# A minibinder against a bacterial Rrf2 family transcriptional regulator

A phenylalanine on the face of a helix marks this site on the target, a bacterial Rrf2 family transcriptional regulator. Prolines and valines form a nonpolar surface around the ring, bordered by arginines, a lysine and a glutamine. The binder is a helical miniprotein of 75 residues. Every structure and every effect on binding described here is a model's prediction, not a measurement.

Target sequence: MYSRPTEYALRALTYMGVRNPRGVTRVQEIAQAEDLPAPFLAKVLQQLARSGLLTSVKGPKGGFGFSRPPEEISLMDVVAVVDGTDGFTRCAVGLAECSDEAPCPLHDAWKPLRTQINDYLQGISVADLATALNRKRQILQRKIPARASAGS

Starting binder: SSELEEFIEFFANQYGDSELGREATRLLREILRRFGRFITERILSRIIEALDEDDMEAFIREIRRVLRELARANQ

Predicted complex (target, then binder):
């Protein structure tokens, strides 16, 4: 669905949304907490700042913050900045750009699926993702509380 | 894919439409093609950290230096 740099972006933005949605967070803090390659993560976050989704603060105590509330940043906004929109217009077999005027063999099946994917990504915010991931973590912790101590 | 491959795709998407961006992309792909199995974490960090969007010519100079060093080390 999306590239590894986009995965880095989503994990970083989710971390920021949970831990410090109104402030500035250092790249090294995010990279350490999420086990991400810091130099590459820095370049991805710089691109998100250049696009206007994040603000950047220069200097040794600088970092990145949201330019607007994470409830107003869709997953599609992030994917579009990092991966571009070309993947959403190409045919499923990668031969040419899909169009109704020159459809690829899979056009009738692929176009509705692509539309559903785009609508889903537009309908989910960074804040929604952060909430869902926190809930998943809480559920997993409740399933193995006593056996984790016995098995370690 | 390697982290270098992922960085090159990211770079090409962000900067590959300009003449300097296309040249840098070509050089990065040459490093990957010729020396991909020799890219250490140190060399990769050097390449990634050299990127300065405000000075693409400096980035290209550093990539060329890396390419020359890799070529000499593997002669």
């Amino acid at each position: 669905m999306y590239s590894r740099p986009t995965e880095y972006a989503l994990r970083a933005l989710t971390y920021m949304g949970v831990r410090n949605p109104r402030g500035v967070t250092r790249v090294q803090e995010i990279a350490q907490a999420e086990d991400l390659p810091a130099p590459f993560l820095a370049k991805v976050l710089q691109q998100l700042a250049r696009s206007g989704l994040l603000t950047s603060v220069k200097g040794p105590k600088g970092g990145f913050g949201f330019s607007r509330p994470p409830e107003e940043i869709s997953l599609m906004d992030v994917v579009a900045v990092v991966d571009g929109t070309d993947g959403f217009t190409r045919c499923a077999v990668g031969l040419a750009e899909c169009s109704d005027e020159a459809p690829c063999p899979l056009h009738d099946a692929w176009k509705p699926l692509r539309t559903q994917i785009n609508d889903y990504l537009q309908g989910i915010s960074v804040a929604d993702l952060a909430t869902a991931l926190n809930r998943k973590r809480q559920i997993l912790q409740r399933k193995i509380p006593a056996r984790a101590s016995a098995g370690s | 894919s390697s982290e270098l491959e992922e960085f090159i795709e990211f770079f090409a998407n962000q900067y590959g439409d300009s003449e300097l961006g296309r040249e840098a992309t070509r050089l990065l792909r040459e490093i990957l093609r010729r020396f991909g199995r020799f890219i250490t974490e140190r060399i990769l960090s050097r390449i990634i950290e050299a990127l300065d969007e405000d000075d693409m010519e400096a980035f290209i100079r550093e990539i060329r230096r890396v390419l020359r060093e890799l070529a000499r080390a593997n002669q």

At the start, Glu3, Glu6, Phe7 and Phe10 of the binder's first helix gather around target Phe40, while Asn13 and Gln14 of the same helix hydrogen-bond to the target. Binder Ile48 meets the ring from helix 3, and the following loop reaches target Lys43 and Arg50. Each variant is made by mutating the running best, initially this starting binder, and is compared with it.

1. Glu53 to Pro alters a binder loop residue that rests against target Arg50 and forms a salt bridge with it. Computed binding goes down, and the mutation is dropped. The model cannot place this variant with confidence. Proline removes the negative charge and restricts the backbone, and either change could unsettle the loop.

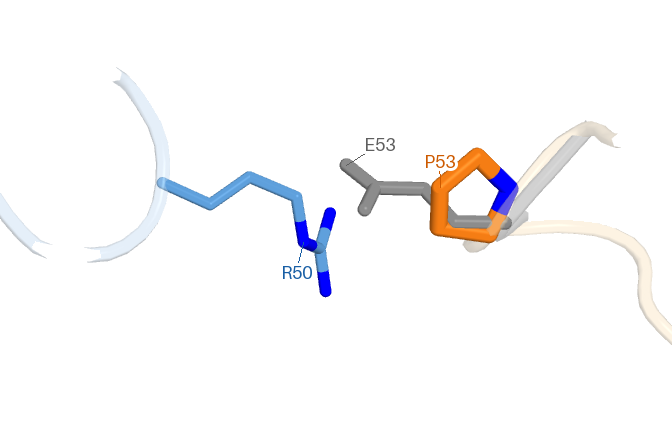
Binder Glu53 to Pro beside target Arg50, with the old side chain in gray, the new one in orange and the target residue in blue. Each close-up shows one of several predicted models, with close polar atoms joined by dashes; some don't hold up in repeat predictions, and the text doesn't count them.

2. Glu49 to Asp shortens an acidic side chain on helix 3 that only grazes target Pro39 and Lys43. Predicted binding is much weaker, so Glu49 stays. No reliable binding mode emerges. Such light contacts do not explain so large a loss, although aspartate's lower preference for helices may contribute.

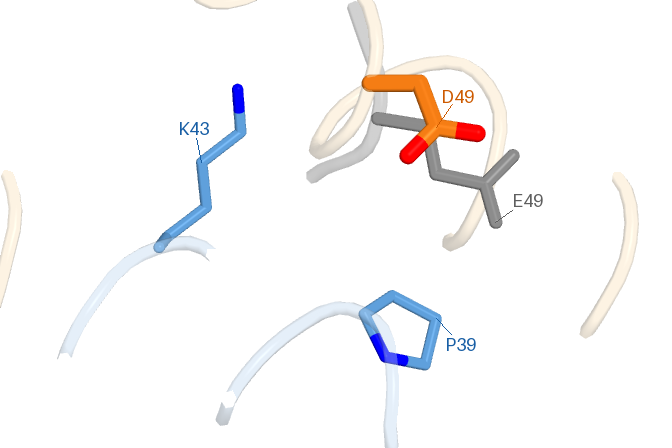
Binder Glu49 to Asp, with target Pro39 and Lys43.

3. Glu6 to Asp and Phe10 to Trp are made together on helix 1. Glu6 lies against target Arg4 and Phe40, and Phe10 sits among target Pro5, Phe40, Lys43, Val44, Gln47 and Val82. The pair is predicted to be beneficial, and the variant becomes the running best. Asp6 forms a salt bridge with Arg4, while Trp10 packs against Pro5, Phe40, Lys43 and Gln47 and adds a hydrogen bond to Gln47. These polar links plausibly outweigh the lost contacts, which include the hydrogen bond from binder Gln14 to the backbone of target Val81. Neither mutation can be credited alone.

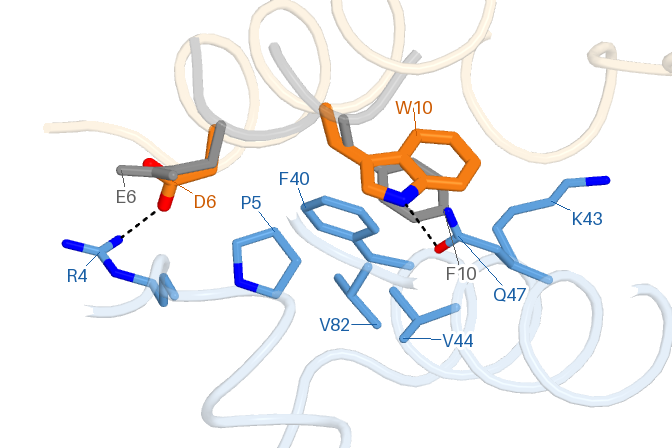
Binder Phe10 to Trp and Glu6 to Asp, among target residues including Arg4, Pro5, Phe40, Lys43 and Gln47.

4. Glu53 to Asp shortens the salt-bridge partner of target Arg50, and Asn74 to His changes a helix 4 residue with no lasting target contact. The calculation favors this variant, and both mutations are carried forward. Asp53 keeps the packing and the salt bridge, and His74 remains out of steady contact. The shorter acid may hold the charge in a better position, but the contacts themselves show no reason for the gain.

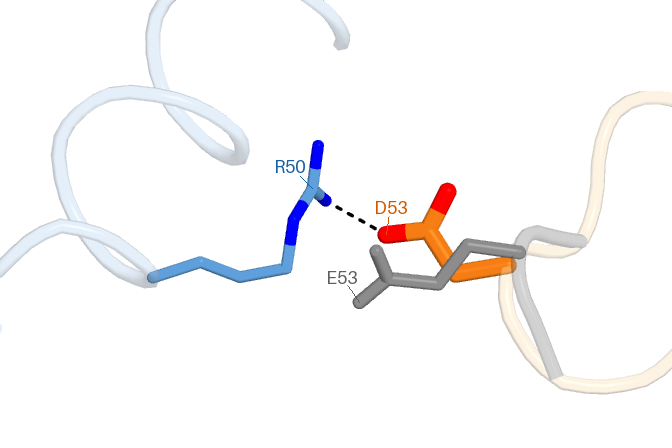
Binder Glu53 to Asp, facing target Arg50.

5. Glu3 to Val and Glu49 to Tyr replace two binder acids, the first lying against target Pro37 and Phe40, the second brushing Pro39 and Lys43. By the model, the variant is less likely to bind, and it is set aside. Val3 reaches Pro37 but not Phe40, Tyr49 rests on Pro39, and binder Asp6 gains a hydrogen bond to target Tyr8. The lost Phe40 contact or the reduced negative charge near a basic site may outweigh these additions.

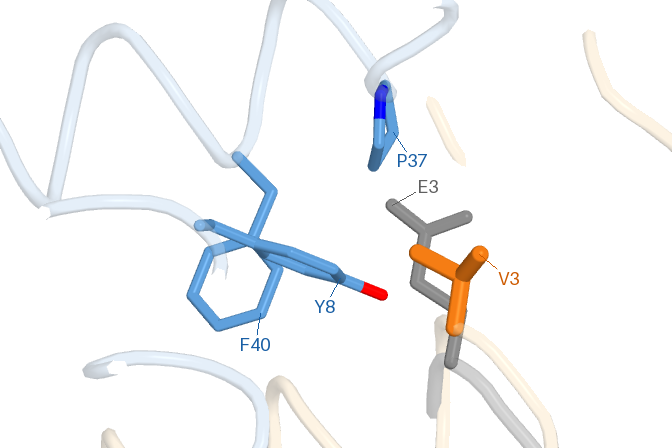
Binder Glu3 to Val, with target Tyr8, Pro37 and Phe40.

6. Ser1 to Asp and Asp6 to Arg both alter partners of target Arg4, which hydrogen-bonds to the Ser1 backbone and forms a salt bridge with Asp6. Computed binding falls sharply, and the running best stands. The variant's position on the target is uncertain. Exchanging an ion pair for neighboring positive charges is a likely cause, though the share of Asp1 is unknown.

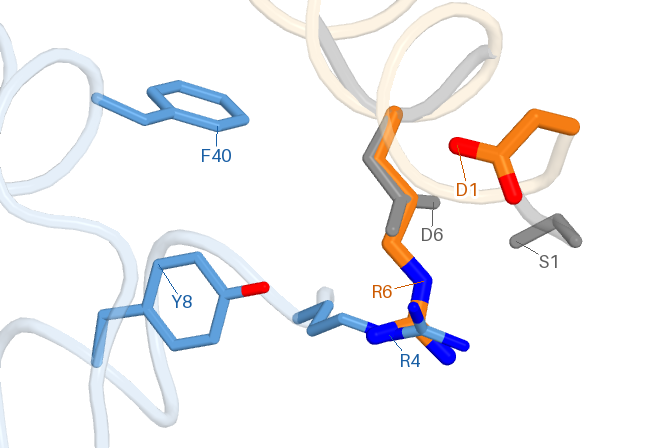
Binder Asp6 to Arg and Ser1 to Asp, overlaid on the earlier design's pose, with target Arg4, Tyr8 and Phe40.

7. Asp53 to Glu lengthens the acid paired with target Arg50, leaving binder His74 in place. The mutation is predicted to be strongly deleterious, so Asp53 is retained. Glu53 still packs and pairs with Arg50, but binder Glu3 loses its contact with target Phe40. The extra methylene may shift how the whole binder sits. This single reversal points to Asp53 as the useful change in variant 4.

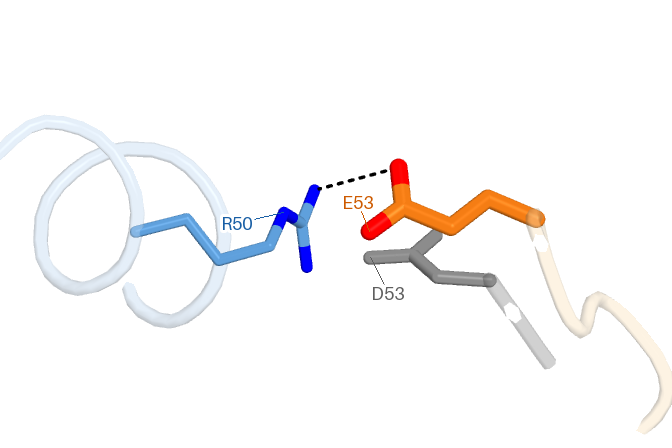
Binder Asp53 to Glu, next to target Arg50.

8. Ser45 to Met enlarges a small helix 3 residue that just reaches target Pro39. The calculation strongly disfavors the change, and it is not kept. There is no dependable model of the complex to inspect, but the gap beside Pro39 may be too narrow for methionine.

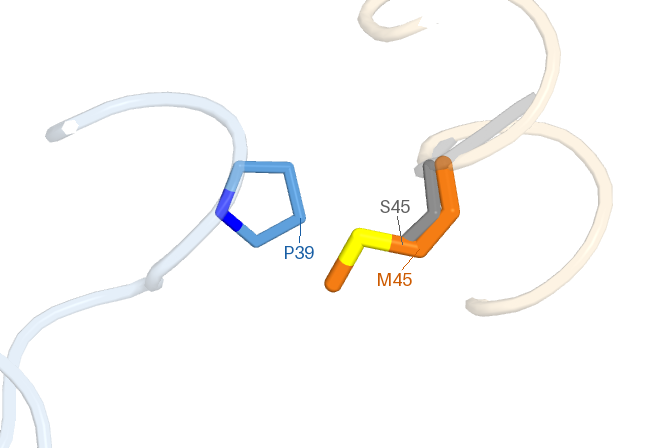
Binder Ser45 to Met, near target Pro39.

9. Glu49 to Phe and Leu51 to Phe introduce aromatic rings on helix 3 and the following loop. Glu49 skims target Pro39 and Lys43, while Leu51 lies against Lys43 and hydrogen-bonds to it through the binder backbone. Predicted binding is far weaker, and both mutations are discarded. The model settles on no clear arrangement. Crowding around the lysine, or removal of an acid near it, could be responsible.

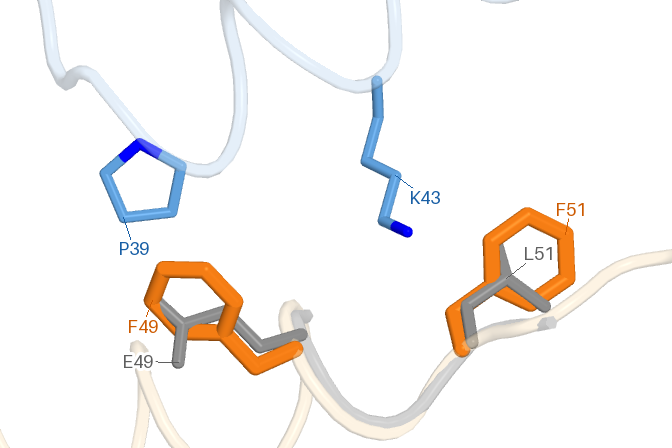
Binder Glu49 to Phe and Leu51 to Phe, overlaid on the earlier design's pose, with target Pro39 and Lys43.

10. Glu3 to Phe and Phe7 to Leu move an aromatic ring one turn along helix 1. Both old residues touch target Phe40, and Glu3 also touches target Pro37. Computed binding goes down steeply, leaving the running best unchanged. Phe3 lies against target Tyr8 and Pro37, Leu7 still meets Phe40, and binder Asp6 gains packing and a hydrogen bond with Tyr8. Contact with Tyr8 appears to be a poor exchange for the original set of neighbors around Phe40.

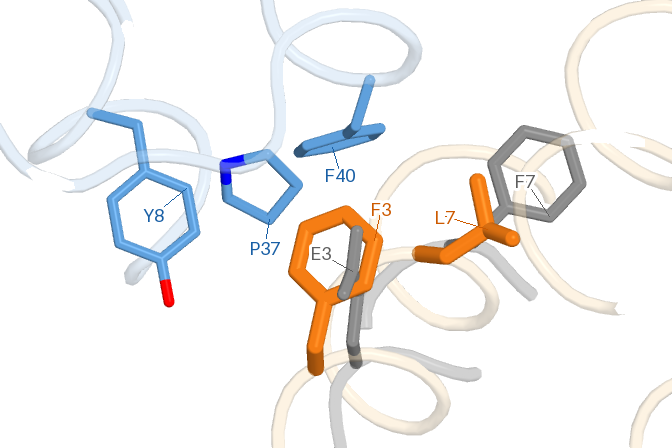
Binder Glu3 to Phe and Phe7 to Leu, with target Tyr8, Pro37 and Phe40.

11. Glu3 to Met and Asp53 to Trp replace the acid resting on target Pro37 and Phe40 and the acid paired with target Arg50. The combination is predicted to be roughly neutral and is not adopted. Met3 preserves the contacts of Glu3. Trp53 spreads across target Gln46, Gln47 and Arg50 and hydrogen-bonds to Gln46. Elsewhere, binder Trp10 gains contact with target Val44, and binder Ile48 loses contact with target Lys43. Broader packing may make up for the salt bridge, although the two mutations could also offset each other.

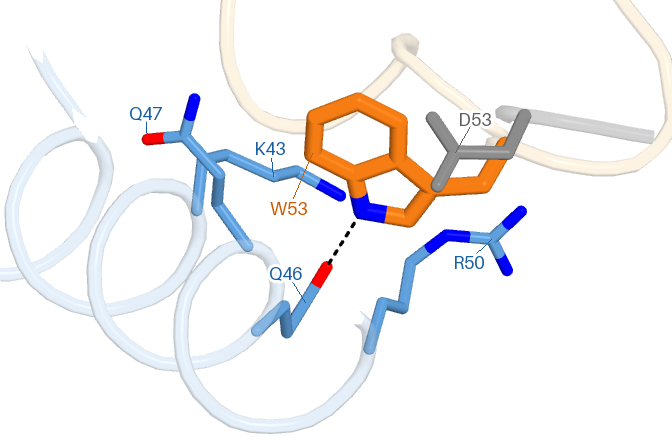
Binder Asp53 to Trp, with target Lys43, Gln46, Gln47 and Arg50.

12. Gln14 to Met is combined with Glu49 to Asp. Gln14, on helix 1, packs against target Gln47 and hydrogen-bonds to it, whereas Glu49 lightly touches target Pro39 and Lys43. The model finds this variant much less likely to bind, and it is dropped. Its contacts cannot be assigned reliably. Methionine lacks the hydrogen-bonding amide, but Asp49 alone brings a large predicted loss in variant 2, so the cost of Met14 remains unknown.

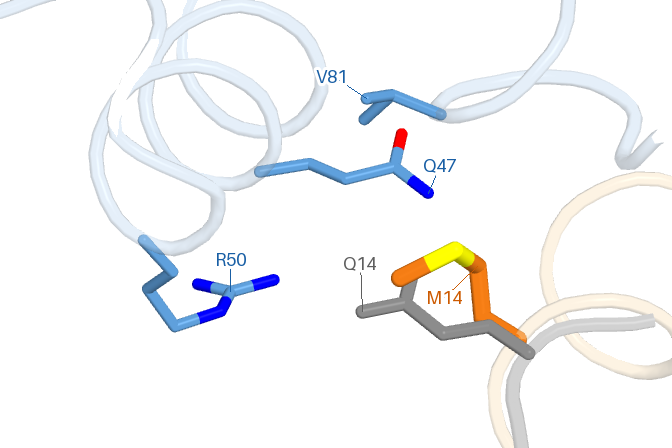
Binder Gln14 to Met, overlaid on the earlier design's pose, with target Gln47, Arg50 and Val81.

13. Glu3 to Asn shortens the side chain against target Pro37 and Phe40, while Leu51 to Tyr enlarges the loop residue that holds target Lys43. The pair is heavily disfavored by the calculation, and neither mutation is kept. No well-defined complex results. Asparagine may be too short to reach Phe40 and is a weaker helix former, while tyrosine may fit awkwardly beside the lysine.

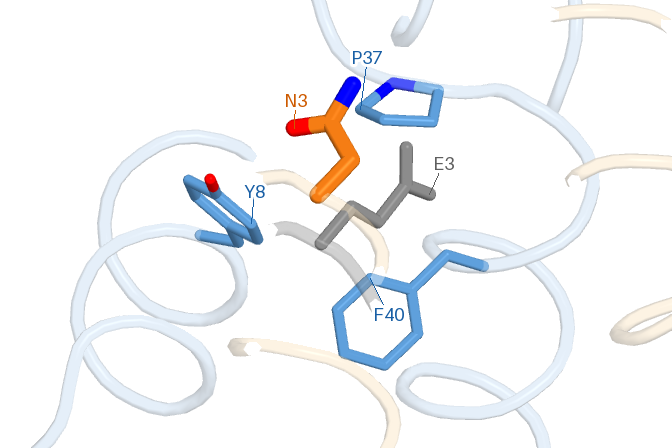
Binder Glu3 to Asn, near target Tyr8, Pro37 and Phe40.

14. Glu3 to Ile now accompanies Leu51 to Tyr, again changing the partners of target Pro37, Phe40 and Lys43. Predicted binding is weaker, and the running best remains. Tyr51 keeps the packing and backbone hydrogen bond with Lys43, while Ile3 touches target Tyr8 and Pro37 but misses Phe40. Binder Asp6 also engages Tyr8, and binder Trp10 reaches target Val44. The loss is milder than in variant 13, which suggests that isoleucine suits position 3 better than asparagine when Tyr51 is present.

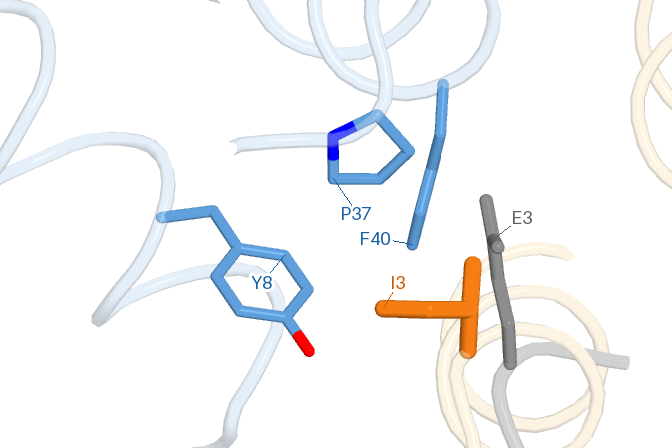
Binder Glu3 to Ile, with target Tyr8, Pro37 and Phe40.

15. Ile48 to Trp and Leu51 to Trp enlarge two aliphatic binder residues. Ile48 nestles among target Pro39, Phe40 and Lys43, and Leu51 meets the same lysine. The mutations are predicted to be highly deleterious together and are left behind. The model offers no trustworthy placement, probably because two indole rings need more room than this part of the interface provides.

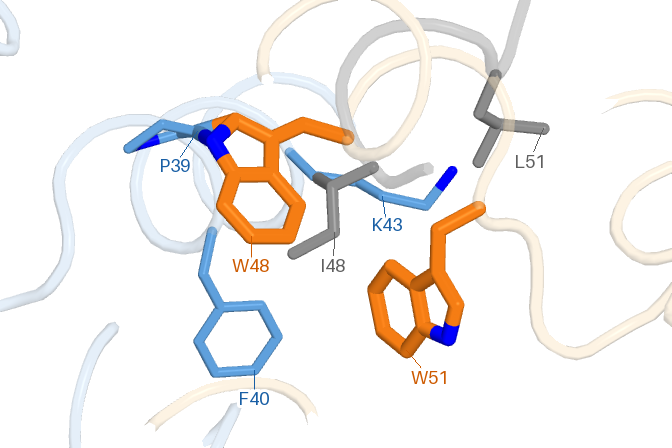
Binder Ile48 to Trp and Leu51 to Trp, overlaid on the earlier design's pose, with target Pro39, Phe40 and Lys43.

16. Ser45 to Met and Ile48 to Phe alter successive turns of helix 3, where Ser45 grazes target Pro39 and Ile48 contacts Pro39, Phe40 and Lys43. Computed binding drops markedly, so the original residues stay. The bound arrangement is again unresolved. Crowding is plausible, but Met45 alone is strongly disfavored in variant 8, and Phe48 cannot be judged separately.

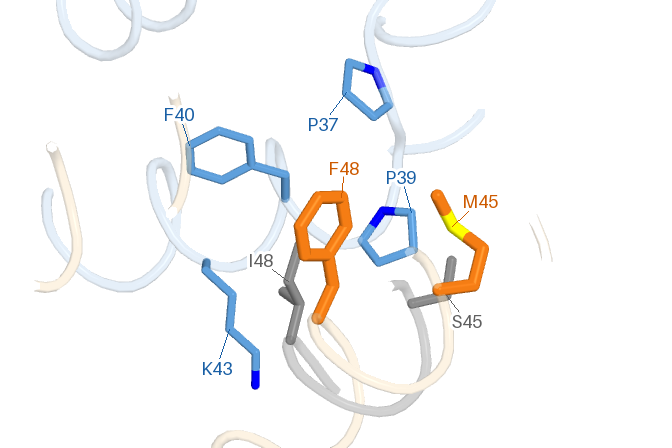
Binder Ile48 to Phe and Ser45 to Met, with target Pro37, Pro39, Phe40 and Lys43.

17. Asp17 to Gly removes a side chain from the loop after helix 1, where it has no persistent contact with the target. Computed binding goes up, and this variant becomes the running best. Gly17 makes no steady contact either, so the interface does not explain the gain. Glycine permits backbone angles that other residues resist and may ease the turn between the binder's helices.

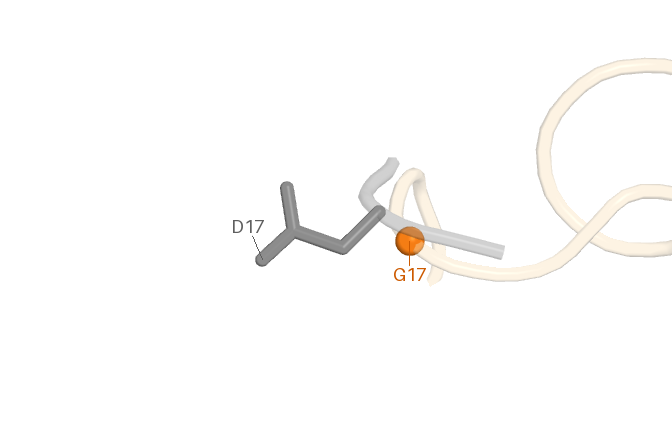
Binder Asp17 to Gly, with no target residue near enough to be drawn.

18. Ile31 to Leu changes a helix 2 residue without regular target contact, and Asp53 to Glu extends the acid bridged to target Arg50. By the model, the variant is far less likely to bind, and it is not carried forward. Leu31 stays clear of the interface, Glu53 packs and pairs with Arg50, and binder Leu51 gains packing against target Lys43. These contacts do not account for the loss. The result agrees with variant 7 in favoring the shorter acid, though Leu31 may contribute.

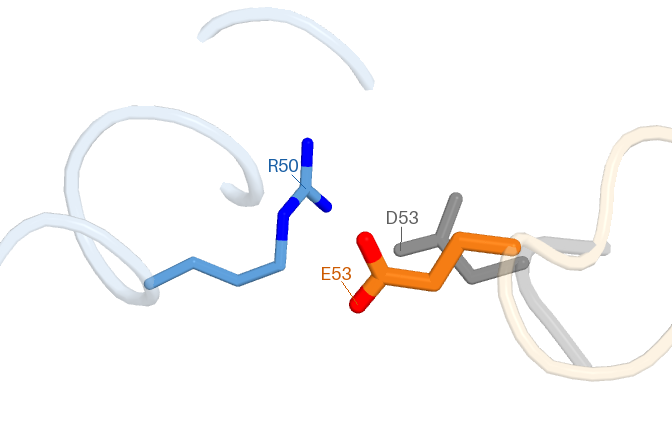
Binder Asp53 to Glu, opposite target Arg50.

19. Trp10 to Glu and Tyr15 to Glu turn two aromatic residues of helix 1 into acids. Trp10 lies among target Pro5, Phe40, Lys43 and Gln47 and hydrogen-bonds to Gln47, while Tyr15 only brushes target Arg50. Predicted binding is much weaker, and the running best holds. The model finds no convincing way to seat the variant. Replacing the central indole with a charge beside nonpolar surface is the likeliest cause, although the mutations are not tested apart.

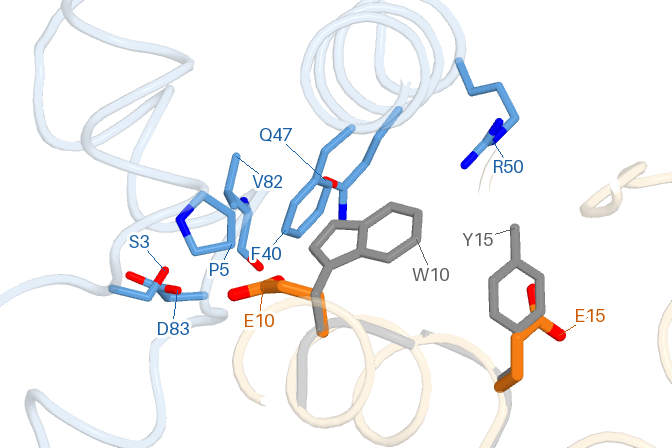
Binder Trp10 to Glu and Tyr15 to Glu, overlaid on the earlier design's pose, with target residues including Pro5, Phe40, Gln47 and Arg50.

The best design overall is variant 17, whose predicted binding is far stronger than that of the starting binder and whose interface is modelled with confidence. It carries Glu6 to Asp, Phe10 to Trp, Asp17 to Gly, Glu53 to Asp and Asn74 to His.

Final binder: SSELEDFIEWFANQYGGSELGREATRLLREILRRFGRFITERILSRIIEALDDDDMEAFIREIRRVLRELARAHQ

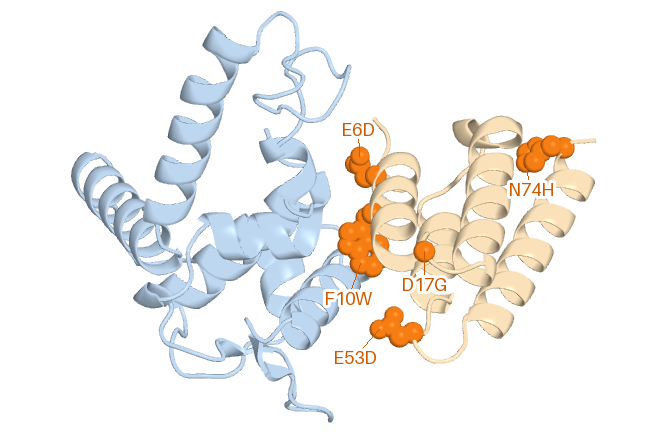
The final complex, with the target in pale blue, the binder in pale orange and the side chains that differ from the start as orange spheres.

The predictions favor a binder that surrounds target Phe40 using positions 3, 7, 10 and 48. Position 10 suits a large aromatic ring, with tryptophan also able to hydrogen-bond to target Gln47, as binder Gln14 does. Phe7 and the aliphatic Ile48 complete the binder's nonpolar patch. Position 3 appears to suit a long, unbranched side chain, since glutamate and methionine can span target Pro37 and Phe40, although it is never mutated alone.

At the basic rim, the predictions favor short acids, with binder Asp6 facing target Arg4 and binder Asp53 facing target Arg50. The case for aspartate over glutamate is clearest at position 53, where tryptophan is also tolerated alongside Met3. The binder backbone adds hydrogen bonds from Ser1 to target Arg4 and from Leu51 to target Lys43. Away from the interface, glycine is favored at loop position 17.

The calculation argues against Met45, Asp49, and proline or glutamate at position 53 of the binder, each on its own. In paired mutations, it also disfavors a positive charge facing target Arg4, acids at binder positions 10 and 15, and aromatic bulk at positions 48, 49 and 51. The favored pattern is close packing around target Phe40, modest side chains beside target Pro39 and Lys43, and a short acid at each flanking arginine.